# Interface mutations in a nanobody designed against a Bacteroidota peroxiredoxin

The starting design is a 123-residue nanobody that sits against strands, loops and a short helical stretch of a thioredoxin-dependent peroxiredoxin from Bacteroidota. All structures and binding changes described here are computational predictions, not experimental observations.

Target sequence: MNTLKKGDKAPDFKVNDQDGNSINSEDYKGKKWIVFFYPKASTPGCTAEACNLRDNYEELQKQGYELVGVSADSEKRQKNFKEKYKLPFPLLADENKEVINAFGVWGPKKFMGREFDGIHRTTFVIDETGTIVRVIDKVKTKDHAAQILD

Starting design: EVQLVESGGGLVQPGGSLRLSCAASGFEFDDINMGWFRQAPGQEREFVALILAYTGSTDYSDSARGRFTISRDNAKNTVYLQMNSLKPEDTGVYFCAAQDADVVGTSDKYIYWGQGTQVTVSS

Numbering is sequential along each chain, and all mutations are in the binder. CDR1 meets target P44 and G45, while CDR2 places Y54 against target P39, K40 and T43. Framework and CDR residues surround target F111, M112, R114 and F116, and CDR3 also reaches target K109, K110, H120 and R121. Each mutant is made from the running best, initially the starting design, and compared with it.

## N33->M/Y54->F/A98->V

Binder N33 rests on target F111, which A98 only grazes, and Y54 lies against target P39, K40 and T43. The mutant is predicted to be a worse binder. It has no reliable pose. Losing the polar amide or hydroxyl may matter, but the three effects cannot be separated.

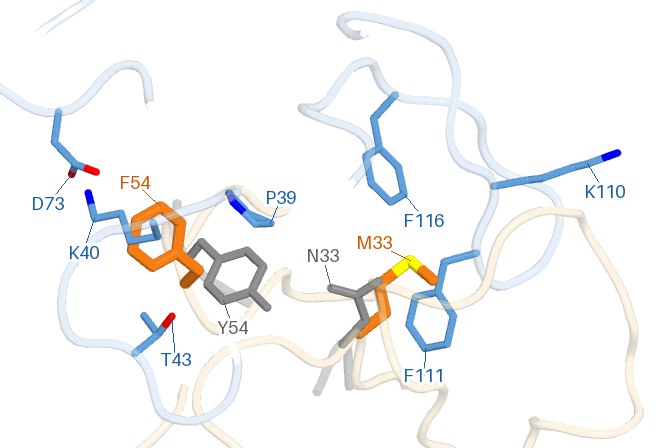
Y54->F/N33->M near target P39, K40, T43 and F111, with old side chains gray, new ones orange and target residues blue. In every panel, a dashed line is a polar contact in that particular model; the discussion ignores those that don't recur across predictions.

## N33->S/L52->V/D102->I

Binder N33 and L52 contact target F111 and F116, respectively, and D102 forms a salt bridge with target R121. Predicted binding strength seems far lower than for the running best. The mutant's placement is uncertain. Isoleucine cannot keep the salt bridge, and the two shortened side chains may cover the aromatic rings less well.

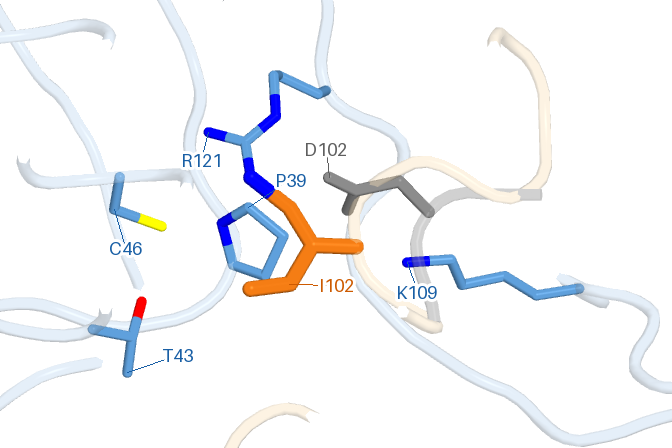
D102->I near target K109 and R121.

## D30->F/Y54->N/Q99->E

Binder D30 touches target P44, Y54 covers the loop around target K40, and Q99 meets target F111. For this mutant, modelled binding deteriorates sharply. No dependable pose emerges. One possible cause is that asparagine lacks the broad packing surface of tyrosine.

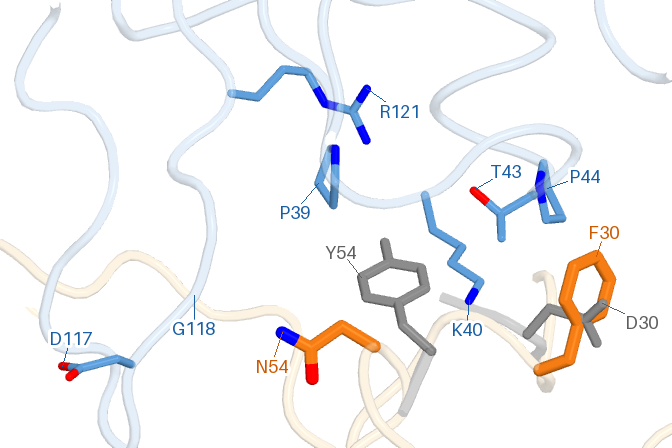
Y54->N/D30->F near target P39, K40, T43 and P44.

## Y54->D/G105->P/T106->H

Binder Y54 sits on target P39, K40 and T43, while T106 contacts target K110 and G105 brushes it. The mutant's computed affinity is seemingly far below that of the running best. Its contacts are unresolved. Aspartate replaces an aromatic ring with a charge and proline restricts the CDR3 backbone, either of which could be costly.

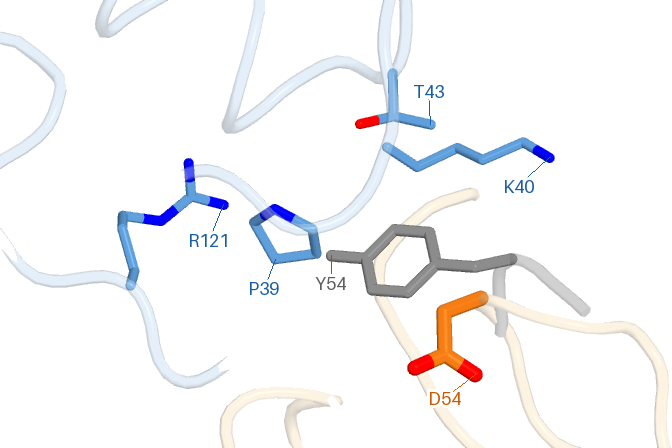
Y54->D near target P39, K40 and T43.

## L50->S/V104->Y/G105->E

Binder L50 lies against target F111 and R114, V104 meets target H120, and G105 skims target K110. The prediction is a much worse binder. No clear binding mode is found. Serine plausibly gives up hydrophobic packing, while the larger side chains may crowd CDR3.

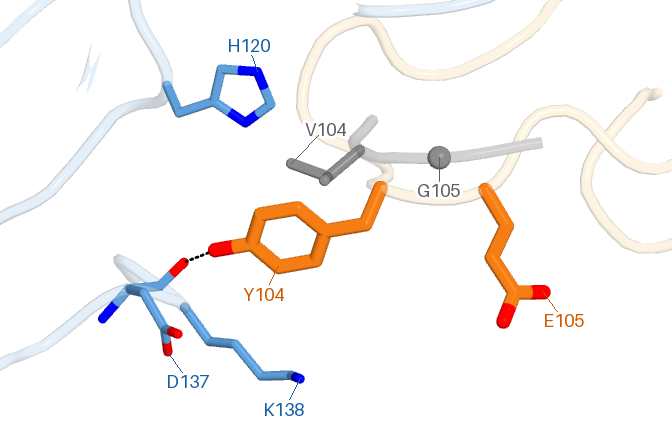
V104->Y/G105->E near target H120, D137 and K138.

## E28->M/M34->L/L52->Y

Binder E28 contacts target P44, M34 is marginally in touch with target F111, and L52 leans on target F116. Binding strength in the model seems much lower than for the running best. The pose is unreliable, so it is only a conjecture that tyrosine is too bulky at position 52.

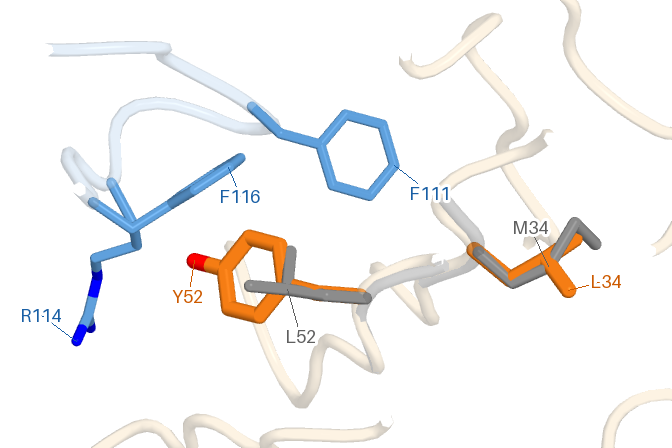
L52->Y/M34->L near target F111, R114 and F116.

## G35->F/V103->D/T106->Y

Binder G35 grazes target F111 and M112, V103 has no persistent contact, and T106 rests on target K110. Binding to the target is expected to deteriorate greatly. The mutant cannot be placed with confidence. A phenyl ring may not fit the space around the glycine.

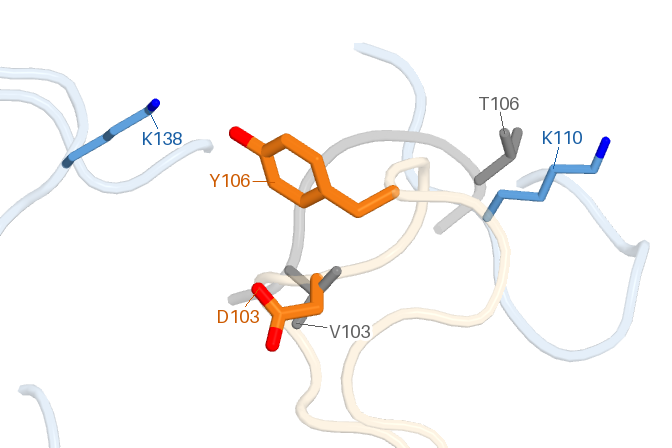
T106->Y/V103->D near target K110 and K138.

## D30->E/S57->R/T106->D

Binder D30 touches target P44, S57 has no persistent contact, and T106 rests on target K110. Seemingly, predicted affinity is higher than that of the running best, and all three mutations are carried forward.

E30 stays on target P44, R57 reaches target F116, and unchanged L52 adds a contact with target F111. D106 has no stable partner in this complex. The long arginine side chain may help cover the target's aromatic patch, although this mutant does not isolate its effect.

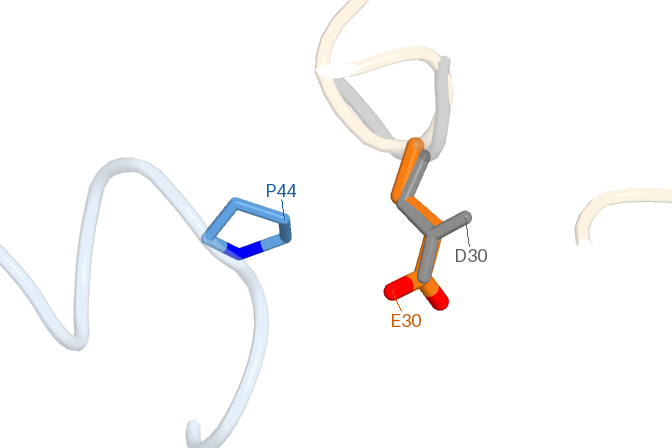
D30->E near target P44.

## G35->D/L52->F/S107->D

Binder G35 brushes target M112, L52 contacts target F111 and F116, and S107 hydrogen-bonds to the backbone of target K110. This combination is computed to be a far worse binder. Its pose is undetermined. A carboxylate beside methionine, crowding at position 52 or a lost hydrogen bond could each contribute.

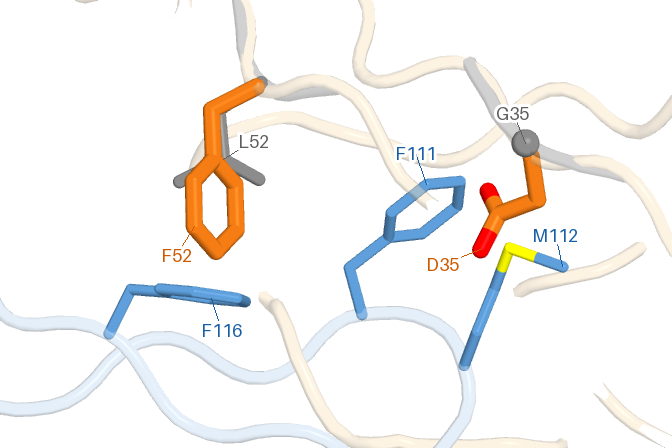
L52->F/G35->D near target F111, M112 and F116.

## R57->H/Q99->R/I111->F

Binder R57 lies on target F116, Q99 now only skims target K110 and F111, and I111 contacts target M112. Predicted binding strength seems far higher than for the running best, which this mutant replaces.

H57 keeps the contact with target F116. R99 hydrogen-bonds to the backbone of target K110 and lies against target F111, while the binder's new F111 meets both F111 and M112 of the target. Elsewhere, V104 gains a backbone-to-backbone hydrogen bond with target K110 and regains contact with target H120. D106 reaches target F111, and A97 loses target M112. Together, the mutations appear to seat CDR3 more closely along this strand.

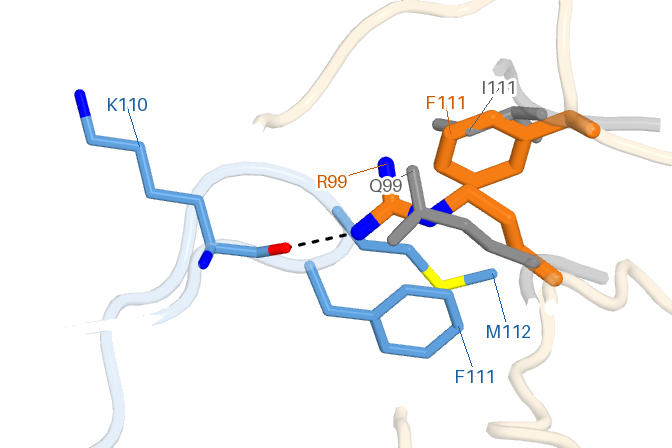
Q99->R/I111->F near target K110, F111 and M112.

## E28->D/M34->V/D108->A

Binder E28 contacts target P44, M34 grazes target F111 and M112, and D108 has no lasting partner. For this mutant, modelled binding stays about the same, and the running best is retained. D28 still meets target P44, V34 brushes target F111, and A108 makes no stable contact, consistent with a largely unaltered interface.

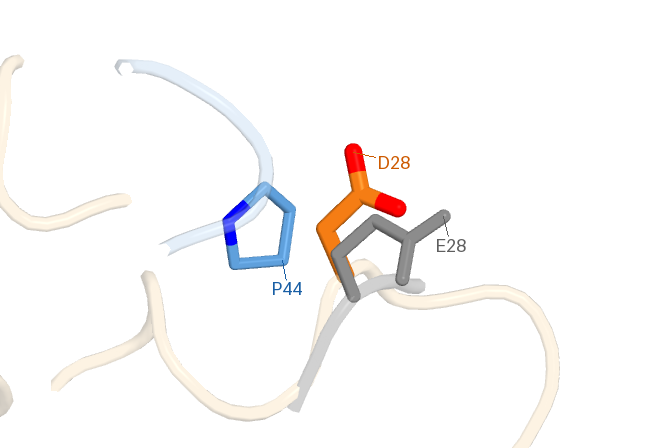
E28->D near target P44.

## Y54->I/R99->E/G105->L

Binder Y54 covers target P39, K40 and T43. R99 engages target F111 and the backbone of target K110, a residue that G105 skims. Computed affinity appears far lower than that of the running best. No trustworthy pose results. Glutamate cannot donate arginine's hydrogen bond, which may compound the loss of the tyrosine ring.

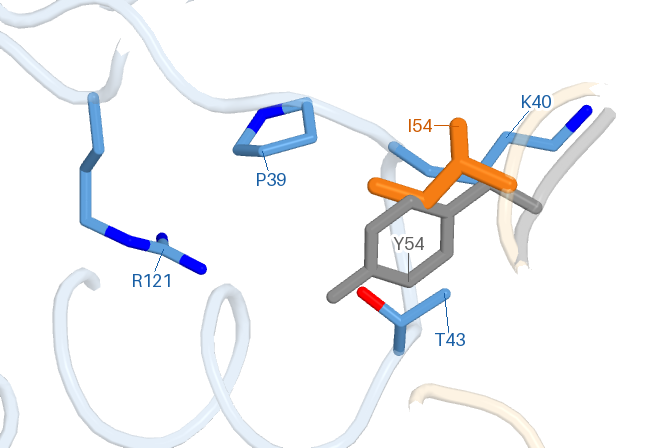
Y54->I near target P39, K40 and T43.

## E28->R/R99->W/A101->V

Binder E28 touches target P44, R99 engages target K110 and F111, and the A101 backbone hydrogen-bonds to target K109. The mutant is predicted to be a much poorer binder. Its contacts cannot be assigned. Tryptophan and branched valine may disturb the hydrogen bonding between CDR3 and the target strand.

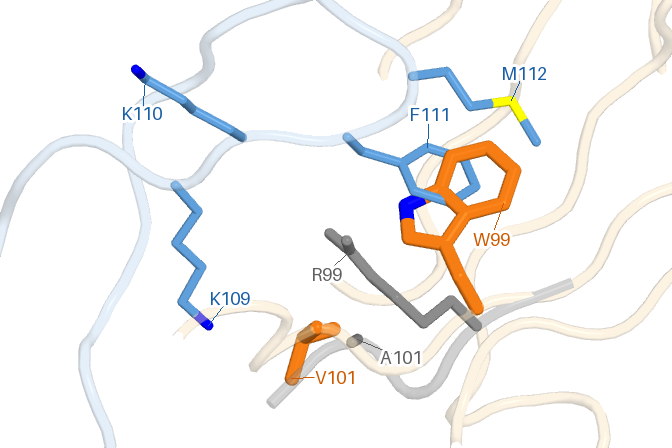
A101->V/R99->W near target K109, K110 and F111.

## D31->S/G35->H/G105->T

Binder D31 rests on target P44 and hydrogen-bonds to the backbone of target G45. G35 lightly touches target F111 and M112, as G105 does target K110. Modelled binding strength seems far below that of the running best. The pose is uncertain. Serine may be too short for the hydrogen bond, and the glycine sites may lack room for side chains.

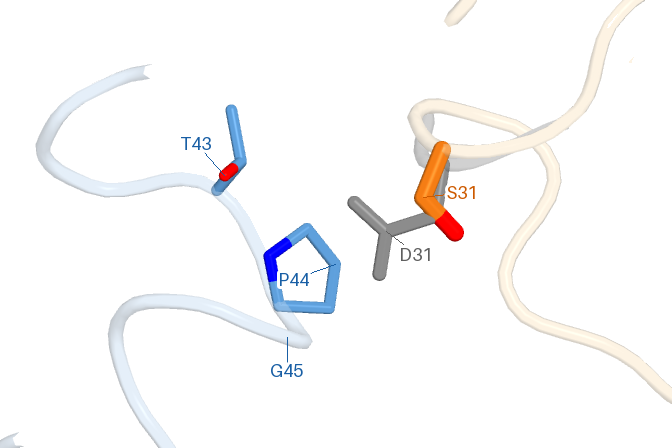
D31->S near target T43, P44 and G45.

## H57->S/V104->T/D106->T

Binder H57 contacts target F116, and V104 meets target H120 and the target K110 backbone. In the running best, D106 lies against target K110 and F111 and hydrogen-bonds to the backbone of target M112 and G113. For this mutant, predicted binding deteriorates severely.

No reliable pose is obtained. Two of the mutations restore starting residues, plausibly giving up contacts acquired since, and the third puts a hydroxyl at a packing site.

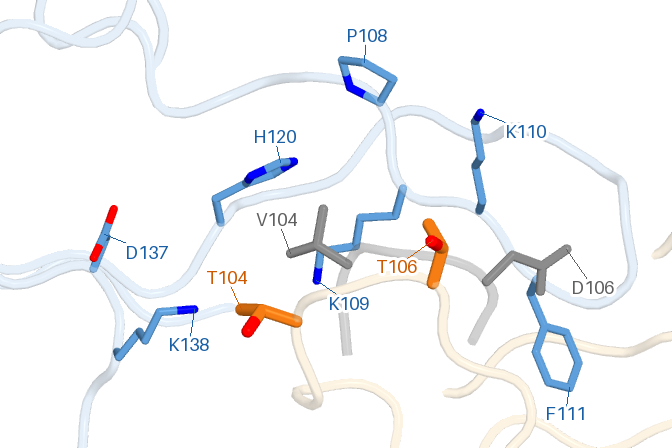
D106->T/V104->T near target K110, F111 and H120.

## E28->D/M34->V/H57->R

Binder E28 contacts target P44, M34 grazes target F111 and M112, and H57 lies on target F116. Seemingly, computed affinity is higher than that of the running best, and this mutant takes its place.

D28 and R57 keep their predecessors' partners, V34 brushes target F111, and D102 gains packing against target R121. Because E28->D/M34->V is roughly neutral alongside D108->A, H57->R is the likeliest source of the gain. Arginine may fit the target's phenyl ring better, although the contacts alone do not establish why.

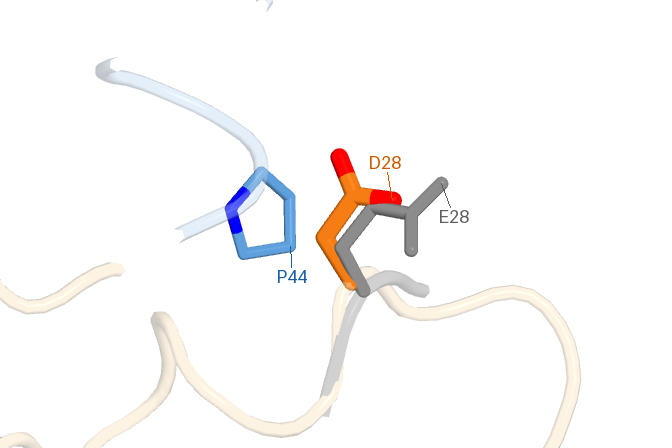
E28->D beside target P44.

## Y54->H/D59->G/F111->R

Binder Y54 covers target P39, K40 and T43, and D59 forms a salt bridge with target R114. Binder F111 contacts target F111 and M112. The prediction is a far weaker binder. Its placement is unresolved. Glycine removes the salt bridge and arginine brings charge to a hydrophobic patch, both plausible penalties.

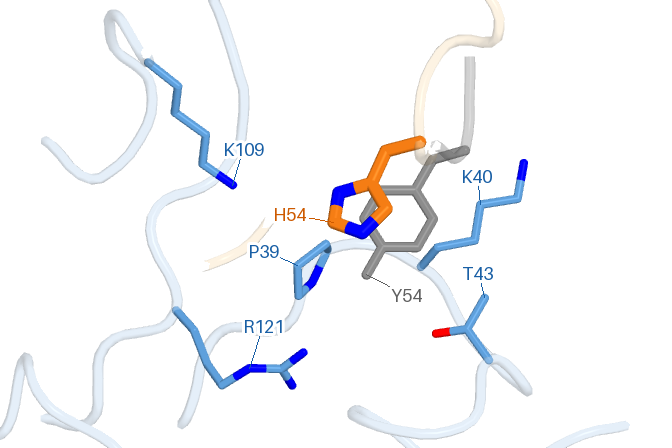
Y54->H near target P39, K40 and T43.

## V34->L/D59->T/G105->A

Binder V34 and G105 skim target F111 and K110, respectively, while D59 lies against target R114 and pairs with its charge. Expected binding strength seems much lower than for the running best. No dependable pose is found. Loss of the salt bridge may be responsible, although the other two mutations cannot be excluded.

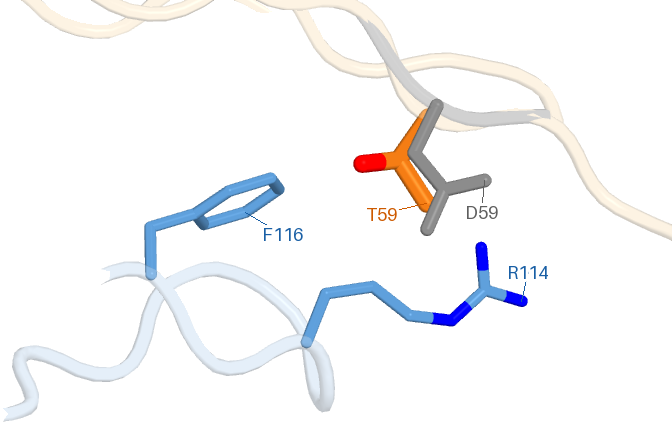
D59->T near target R114 and F116.

## The resulting design and what the predictions favor

The overall best design is E28->D/D30->E/M34->V/S57->R/Q99->R/T106->D/I111->F. It is predicted to bind far better than the starting design, and its interface is modelled with confidence.

Final sequence: EVQLVESGGGLVQPGGSLRLSCAASGFDFEDINVGWFRQAPGQEREFVALILAYTGRTDYSDSARGRFTISRDNAKNTVYLQMNSLKPEDTGVYFCAARDADVVGDSDKYFYWGQGTQVTVSS

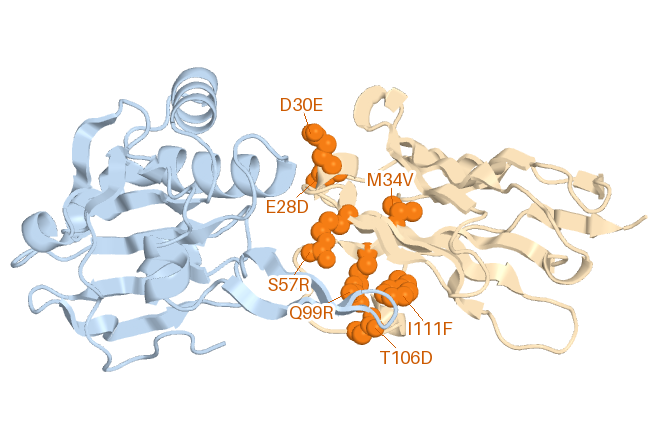
The whole final complex, with the target pale blue, the binder pale orange and side chains that differ from the start as orange spheres.

The predictions favor a largely hydrophobic enclosure around target F111, M112 and F116, supplied by binder F37, F47, L50, L52 and F111. Long arginine side chains at binder positions 57 and 99 extend this packing. CDR3 adds hydrogen bonds along target K109 to G113 through R99, D106 and the backbones of A101 and V104.

Around this core, the predictions favor aspartates at binder positions 59 and 102, opposite target R114 and R121. Tyrosine at 54 covers target P39, K40 and T43, and D31 hydrogen-bonds to target G45. At binder positions 28 and 30, either aspartate or glutamate maintains contact with target P44.

The predictions argue against removing the salt bridges, replacing binder Y54, resizing L50 or L52, putting glutamate at 99, or adding side chains at G35 and G105. Each of these changes is tested only together with others, so the cautions are inferences rather than established single-residue effects.